Student: The target is the bacterial CRISPR-associated endoribonuclease Cas2: MLVIVCYDVNTETREGRRRLRRVAKLCEATGQRVQKSVFECQIDLAQLETLERKLRAEIEETQDCLRIYRLPDTRGAEVREYGHFKAVDFEGPLVL

The starting binder is a nanobody, numbered sequentially rather than by an antibody scheme: EVQLLESGGGEVQPGGSLRLSCAASGFTIRDYALSWYRQAPGKQREWVSVIMTLGSTYYAESVKGRFTISRDNAKNTLYLQMSSLRAEDTAVYYCAALRVDIETMELSQYWGQGTLVTVKP

The predicted pose of the binder on its target:
């Protein structure tokens, strides 16, 4: 399946810059960088679960954001989100 | 205004060749992953091919070796070269453009309206 991984790692600190490097290395081992912090990966479900677990272990969820899209064959993209996202919509997103 | 416009569809004999084009306006395709999808009558839309921002290409198994995806960033246009066409390739073909907005991390996905390819005996 085609998977898009995108992240926003807080690099204001030395530890944040280290997390970014480690996140990028995990993504580079799995797929190709297509934007500054976006990777496209052609992987199976087991490989996706392994990548997701490793990425979650590297990010700091109070400072960083991780989003994983599974691109459609026929059914539309599935998204998995981890971390703190800046939300300005007070009616809230439609989660269903 | 963002638009994708497919062209180049039509009728072709089995074993023939056809080149589809997808012209983009309102945005620059250079920073997008570009895909072809198709939908045969009465069937679900299926993925055909993708060309990624850095030029890597991937194909559905049913079209490997017969179809070639390419992009021309200077002309802001995506192409699908189809050869050795078969009856099962008859479908409406759609192009799509995909980009993640780094600031919001939201996926932007734009679709064309489709071009019909008919493979007839």
């Amino acid at each position: 399946m085609l998977v898009i991984v995108c992240y926003d790692v807080n690099t204001e600190t030395r530890e944040g810059r280290r997390r970014l490097r480690r996140v990028a290395k995990l993504c580079e081992a799995t797929g190709q960088r297509v934007q500054k912090s976006v990777f496209e990966c052609q992987i199976d479900l087991a490989q996706l679960e392994t990548l997701e677990r490793k990425l979650r272990a590297e990010i700091e969820e109070t400072q960083d954001c991780l989003r994983i899209y599974r691109l459609p064959d026929t059914r539309g993209a599935e998204v998995r989100e981890y971390g703190h996202f800046k939300a300005v919509d007070f009616e809230g997103p439609l989660v269903l | 205004e963002v638009q994708l416009l497919e062209s180049g569809g039509g009728e072709v004999q089995p074993g023939g060749s056809l080149r589809l084009s997808c012209a983009a306006s309102g945005f620059t395709i250079r920073d997008y992953a570009l895909s072809w999808y198709r939908q045969a009558p009465g069937k679900q839309r299926e993925w055909v091919s993708v060309i990624m921002t850095l030029g890597s290409t991937y194909y559905a198994e049913s079209v490997k070796g017969r179809f070639t995806i390419s992009r021309d960033n200077a002309k802001n246009t995506l192409y699908l070269q189809m050869s050795s066409l078969r009856a099962e390739d008859t479908a409406v073909y759609y192009c799509a453009a995909l980009r993640v907005d780094i600031e919001t991390m939201e996926l932007s996905q734009y679709w064309g309206q489709g071009t019909l390819v008919t493979v007839k005996p």

How does it sit?

Tutor: Mostly against the target's strands. Its CDR2 loop meets target Leu2, Gln32, Val34, Glu40 and Gln42, while CDR3 lies around target Cys6 and makes backbone hydrogen bonds to target Gln35, Arg67 and Tyr69. Every structure and outcome here is computed, with no experimental confirmation.

Student: Binder Tyr58 rests on target Gln42, and binder Val100 touches target Cys6 and Val38, with a backbone hydrogen bond to Gln35. After Tyr58Gly and Val100Leu, does predicted binding go down?

Tutor: Yes, it goes down. The mutant cannot be placed reliably, so its contacts are unknown. Glycine removes the aromatic ring and leucine may crowd valine's spot, but either could be responsible.

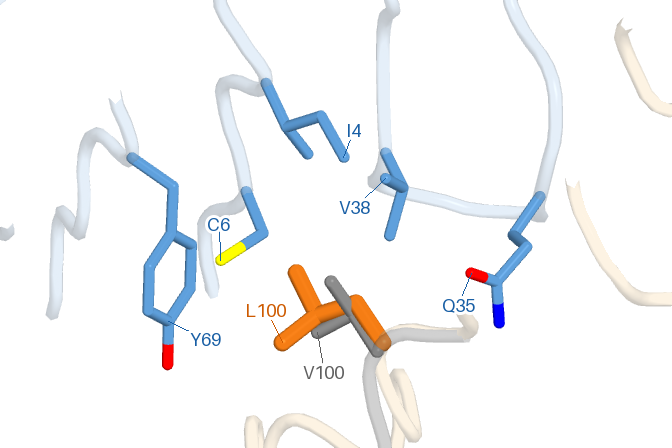
Val100Leu overlaid on the earlier pose, with the old side chain gray, the new one orange, and target Cys6, Gln35 and Val38 among the blue residues. Throughout, dashed lines are the polar contacts of just the one model drawn; the text follows the consensus of the predictions, so the two can differ.

Student: Binder Met105 nestles among target Cys6, Tyr7, Cys65, Leu66, Arg67 and Phe85, its backbone bonding to Arg67 and Tyr69. Does Met105Val sacrifice predicted binding strength?

Tutor: Yes, modelled strength is sacrificed, and the pose becomes uncertain. Short, branched valine probably cannot reach into this largely nonpolar pocket as flexible methionine does.

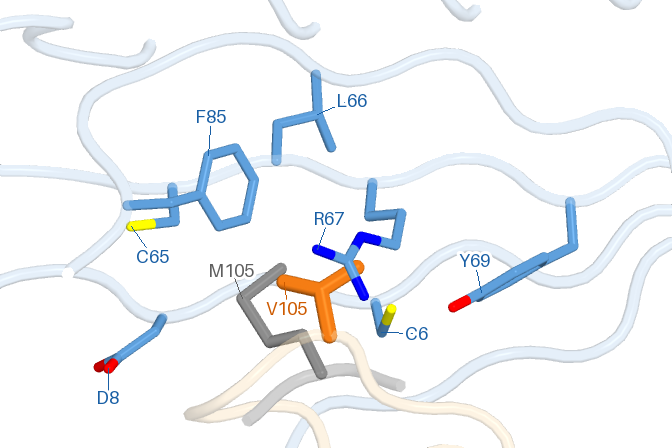
Met105Val overlaid on the earlier pose, near target Cys6, Leu66 and Phe85.

Student: Binder Ser56 hydrogen-bonds to target Gln32, and binder Leu98 leans on target Leu71. Are Ser56Asp and Leu98Ile expected to increase affinity?

Tutor: No, a decrease is expected, with no dependable pose. Aspartate adds a charge that may be costly to bury, and isoleucine branches nearer the backbone; their effects cannot be separated.

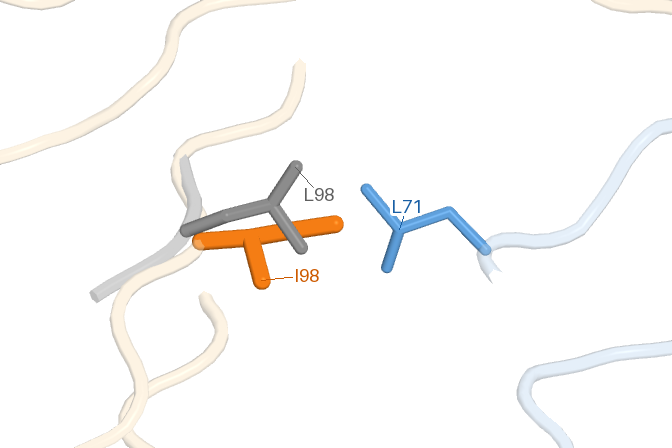
Leu98Ile overlaid on the earlier pose, beside target Leu71.

Student: Consider Leu54Tyr with Ser56Tyr. Binder Leu54 only grazes target Arg33, while the serine bonds to target Gln32. Does the pair raise, lower or preserve predicted binding?

Tutor: It lowers it. The new contacts are unresolved, though two large rings may be too much for this short loop.

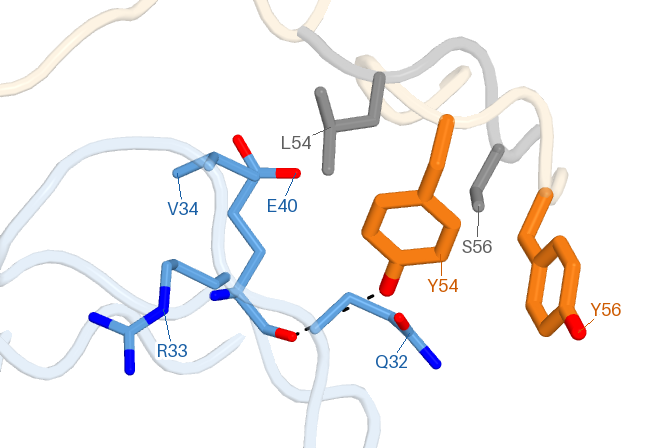
Leu54Tyr and Ser56Tyr with target Gln32, Arg33, Val34 and Glu40.

Student: Binder Thr53 sits against target Val34, and binder Leu54 skims target Arg33. After Thr53Val and Leu54Arg, does modelled binding fall?

Tutor: Yes, it falls, and no clear placement emerges. Valine keeps threonine's shape but lacks its hydroxyl, and the new arginine might be repelled by target Arg33.

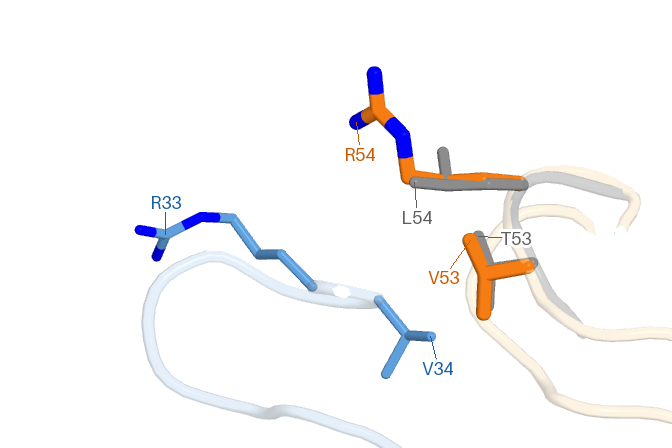
Thr53Val and Leu54Arg overlaid on the earlier pose, near target Arg33 and Val34.

Student: Binder Ala33 just reaches target Glu40, and binder Leu98 contacts target Leu71. Do Ala33Glu and Leu98Ile cost predicted strength?

Tutor: Yes, they do, leaving the pose in doubt. A glutamate near target Glu40 could bring like charges together. However, Leu98Ile appears in both this and an earlier losing pair, so it may contribute.

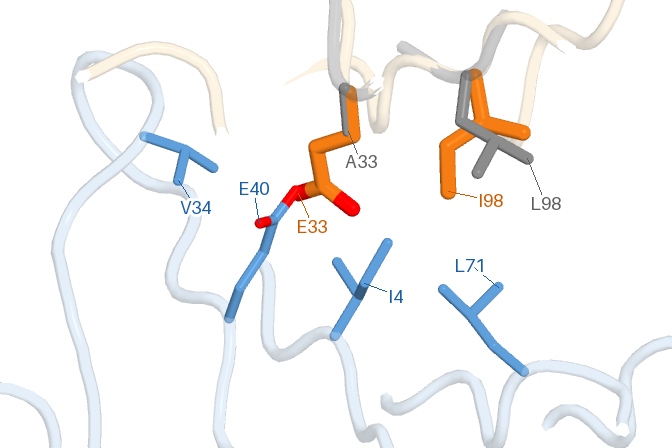
Ala33Glu and Leu98Ile overlaid on the earlier pose, near target Glu40 and Leu71.

Student: Back to binder Val100, against target Cys6 and Val38. Is Val100Trp alone expected to increase affinity?

Tutor: No, it is expected to decrease it. There is no trustworthy pose, but both mutants that enlarge this residue lose ground, suggesting room for only a small side chain.

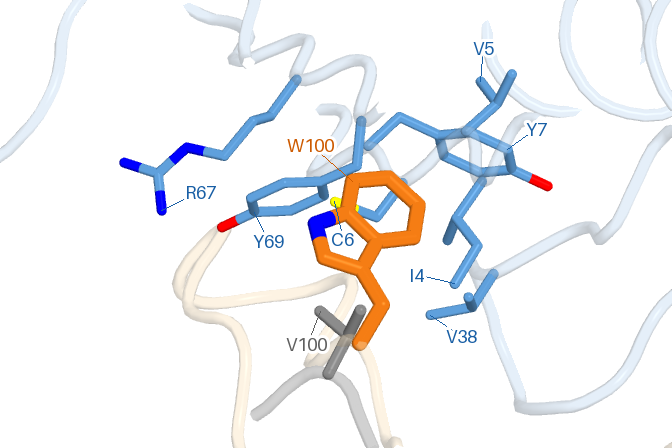
Val100Trp overlaid on the earlier pose, among target Ile4, Cys6, Val38 and Tyr69.

Student: Consider Met52His with Met105Gln. Binder Met52 covers target Leu2 and Glu40, and binder Met105 fills the pocket by target Cys6. Is predicted binding raised, lowered or preserved?

Tutor: Lowered, and the contacts cannot be read. Both mutations put polar groups where methionine packed, which plausibly suits nonpolar neighbors poorly.

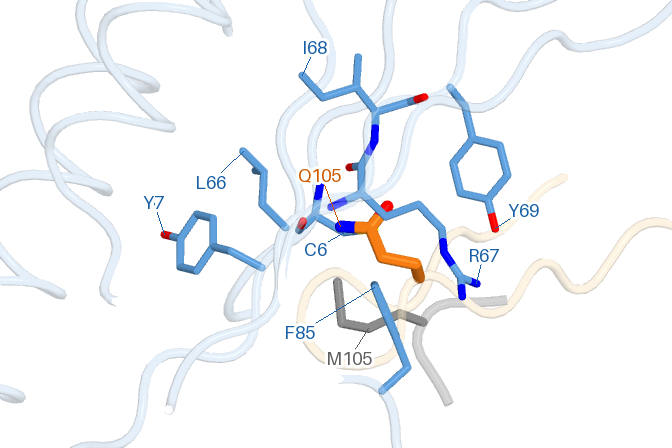
Met105Gln overlaid on the earlier pose, near target Cys6, Tyr7 and Phe85.

Student: Binder Leu98 meets target Leu71, and binder Arg99 brushes target Gln35. After Leu98His and Arg99Lys, does computed binding go down?

Tutor: Yes, it goes down, so the start remains the running best. The placement is unreliable. Histidine may suit target Leu71 poorly, or lysine may lack arginine's reach.

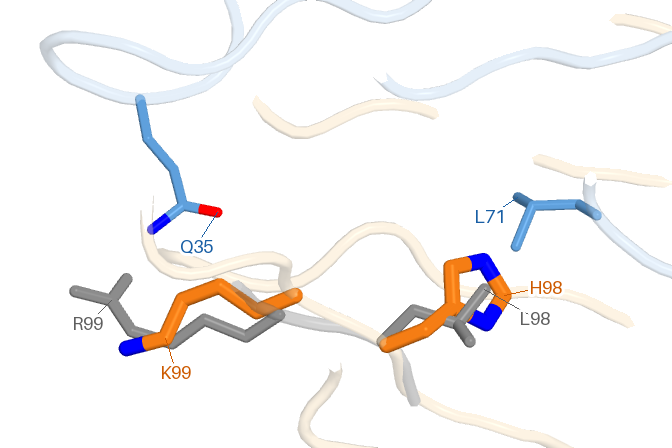
Leu98His and Arg99Lys overlaid on the earlier pose, near target Gln35 and Leu71.

Student: Binder Glu106 lightly touches target Arg67 and Tyr69, and binder Gln109 grazes target Pro72. Do Glu106Arg and Gln109Leu sacrifice predicted strength?

Tutor: No, predicted strength improves greatly, and this becomes the running best. Binder Leu109 settles on target Pro93, and binder Arg99 gains a hydrogen bond to target Gln35. Binder Arg106 keeps the light contacts and also brushes target Val88 and Asp89. New nonpolar packing or attraction to that aspartate could explain the gain.

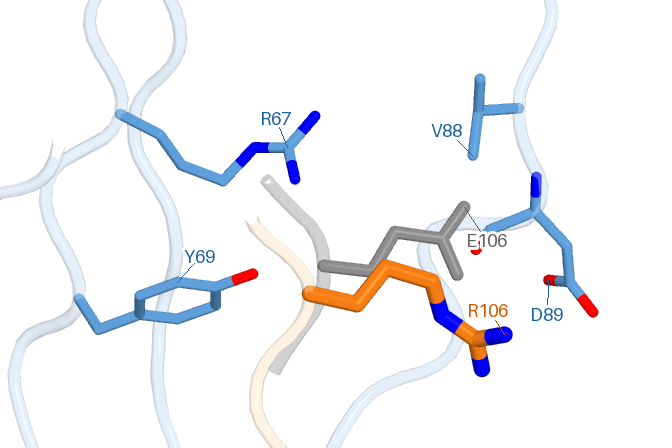
Glu106Arg with target Arg67, Tyr69, Val88 and Asp89.

Student: In this running best, binder Thr53 touches target Val34 and hydrogen-bonds to target Glu40 through backbone and side chain. Binder Leu107 lies against target Tyr69, with a backbone bond to it. Are Thr53Gln and Leu107Phe expected to increase affinity?

Tutor: No, a large decrease is expected, without a credible pose. Both replacements are bulkier and might push the backbones beyond hydrogen-bonding distance.

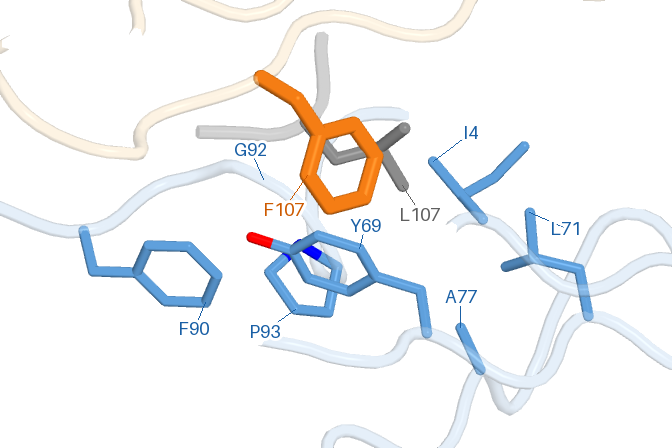
Leu107Phe with target Ile4, Tyr69, Leu71 and Pro93.

Student: Consider Met52Leu with Arg106Glu. Binder Met52 contacts target Leu2, Gln32 and Glu40, and binder Arg106 skims target Arg67, Tyr69, Val88 and Asp89. Do they raise, lower or preserve predicted binding?

Tutor: They roughly preserve it, and neither is carried forward. Binder Leu52 keeps target Leu2 and Glu40 but loses Gln32, while binder Glu106 only brushes target Arg67 and Tyr69. The arginine seems dispensable, which points toward binder Leu109 for the earlier gain, although Met52Leu clouds the comparison.

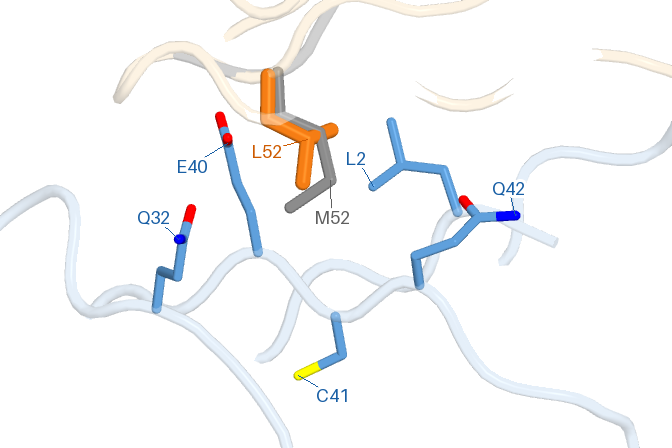
Met52Leu with target Leu2, Gln32 and Glu40.

Student: Binder Leu54 now rests on target Gln32, and binder Leu107 still holds target Tyr69. After Leu54Asn and Leu107Gln, does predicted binding drop?

Tutor: Yes, it drops steeply, and the pose is undetermined. Trading both leucines for amides probably gives up nonpolar packing, though which matters more is unclear.

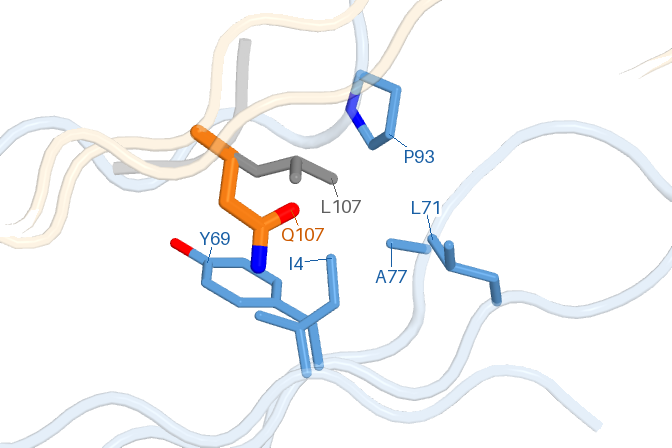
Leu107Gln overlaid on the earlier pose, near target Ile4, Tyr69 and Leu71.

Student: Does Thr53Asn alone sacrifice modelled strength, given that threonine's contacts with target Val34 and Glu40?

Tutor: Yes, a great deal of it. Binder Asn53 finds no steady partner, and the nanobody shifts. Binder Met52 leaves target Leu2 and Glu40, and binder Gln44 leaves target Thr74. Instead, binder Ala33, Tyr37 and Trp47 meet target Val34, Glu40 and Gln32, respectively. Threonine's compact pairing of hydroxyl and methyl likely holds CDR2 in place.

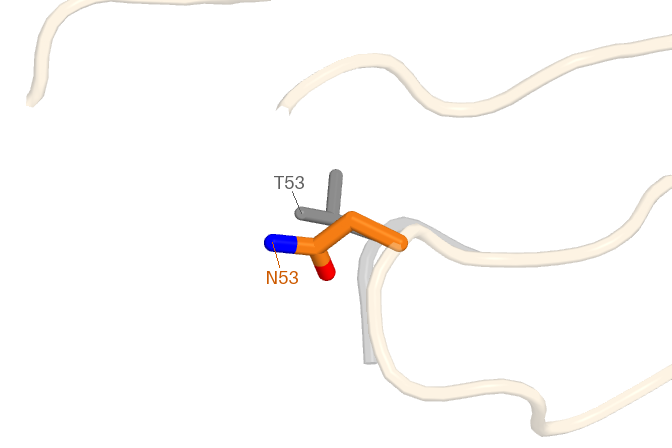
Thr53Asn, with the old binder overlaid on the new pose and no target residue close enough to draw.

Student: Binder Met52 lies on target Leu2, Gln32 and Glu40, and binder Arg106 sits loosely by target Arg67 and Asp89. Is Met52Leu with Arg106Leu expected to increase affinity?

Tutor: No, a large decrease is expected. Binder Leu52 again keeps target Leu2 and Glu40, and binder Leu106 grazes target Arg67, Tyr69 and Asp89. Binder Gln44 loses target Thr74, and binder Arg99 loses its bond to target Gln35. Only position 106 separates this from the roughly neutral Met52Leu mutant, so that charged neighborhood seems to accept either charge more readily than leucine.

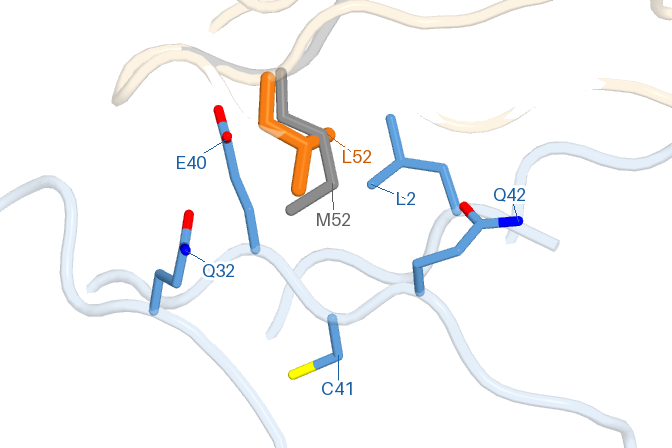
Met52Leu beside target Leu2, Gln32, Glu40 and Gln42.

Student: Consider Ile102Ala with Thr104Ser. Binder Ile102 presses on target Gln35 and Lys36, and binder Thr104 just reaches target Arg67. Is predicted binding raised, lowered or preserved?

Tutor: Raised, and both mutations join the running best. Binder Ala102 touches target Gln35 and gains a backbone hydrogen bond to it, although binder Arg99 loses its own. Binder Ser104 still only brushes target Arg67. Smaller side chains may let the loop settle closer, but neither mutation can take sole credit.

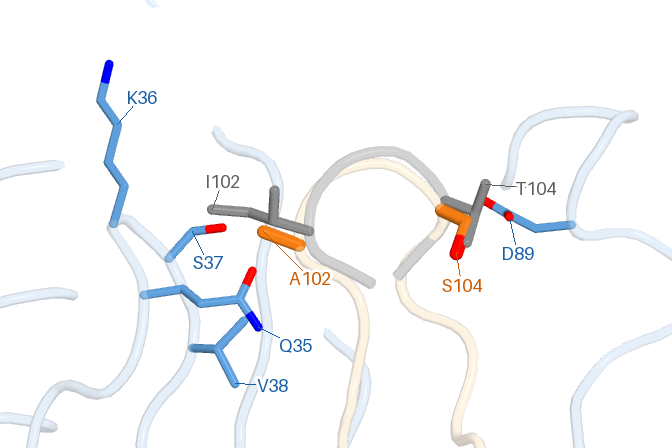
Ile102Ala and Thr104Ser with target Gln35, Lys36 and Asp89.

Student: Binder Leu98 still leans on target Leu71. After Leu98Ala, does predicted binding go down?

Tutor: No, it goes up instead, making this the running best. Binder Ala98 only grazes target Ile4 and Leu71, so its own contacts do not explain the gain. Less bulk may leave neighboring residues room to fit.

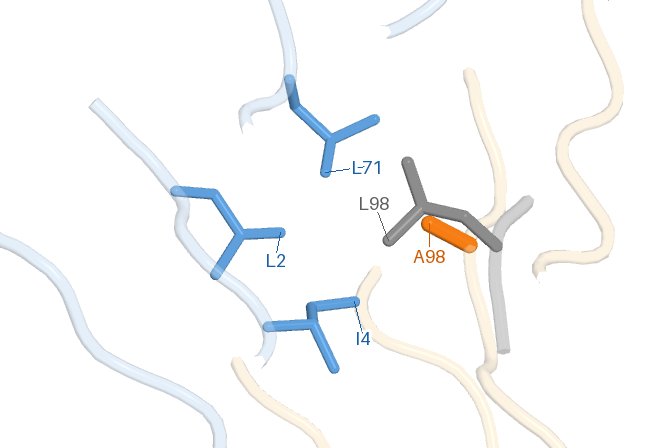
Leu98Ala with target Leu2, Ile4 and Leu71.

Student: Which design is best overall?

Tutor: The one carrying Leu98Ala, Ile102Ala, Thr104Ser, Glu106Arg and Gln109Leu: EVQLLESGGGEVQPGGSLRLSCAASGFTIRDYALSWYRQAPGKQREWVSVIMTLGSTYYAESVKGRFTISRDNAKNTLYLQMSSLRAEDTAVYYCAAARVDAESMRLSLYWGQGTLVTVKP

It is predicted to bind far better than the start, with a confidently modelled interface. Binder Leu107 and Leu109 now both contact target Leu71, and binder Arg106 rests on target Glu91. In the binder's framework, Tyr37 hydrogen-bonds to the backbone of target Pro72 and Trp111 lies against target Arg75, though binder Arg45 brings a like charge near that arginine.

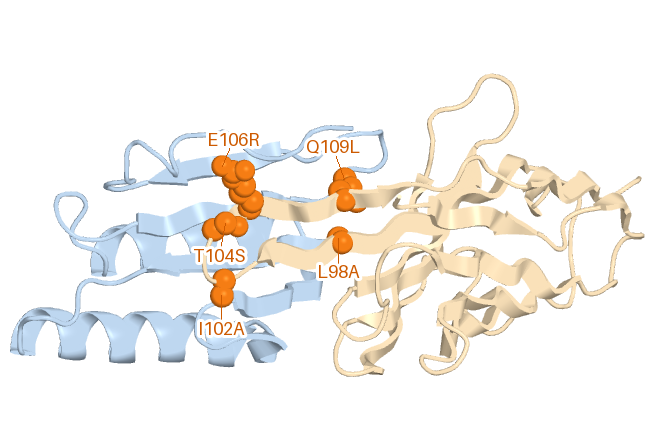
The final complex, with the target pale blue, the binder pale orange and side chains that differ from the start as orange spheres.

Student: What does this target want from a binder?

Tutor: The predictions favor a CDR3 that bonds through its backbone to target Gln35, Arg67 and Tyr69 and supplies nonpolar side chains of fitting size: compact valine at 100, long, flexible methionine at 105, and probably leucines at 107 and 109. In CDR2, they favor Thr53 against target Val34 and Glu40, with methionine or perhaps leucine at binder position 52. Elsewhere on the binder, they prefer alanine at 98, small residues at 102 and 104 taken together, and a charged residue over leucine at 106.

They argue against enlarging binder Val100, shortening Met105 or replacing Thr53 and, from paired mutations only, against making the nonpolar contact residues polar.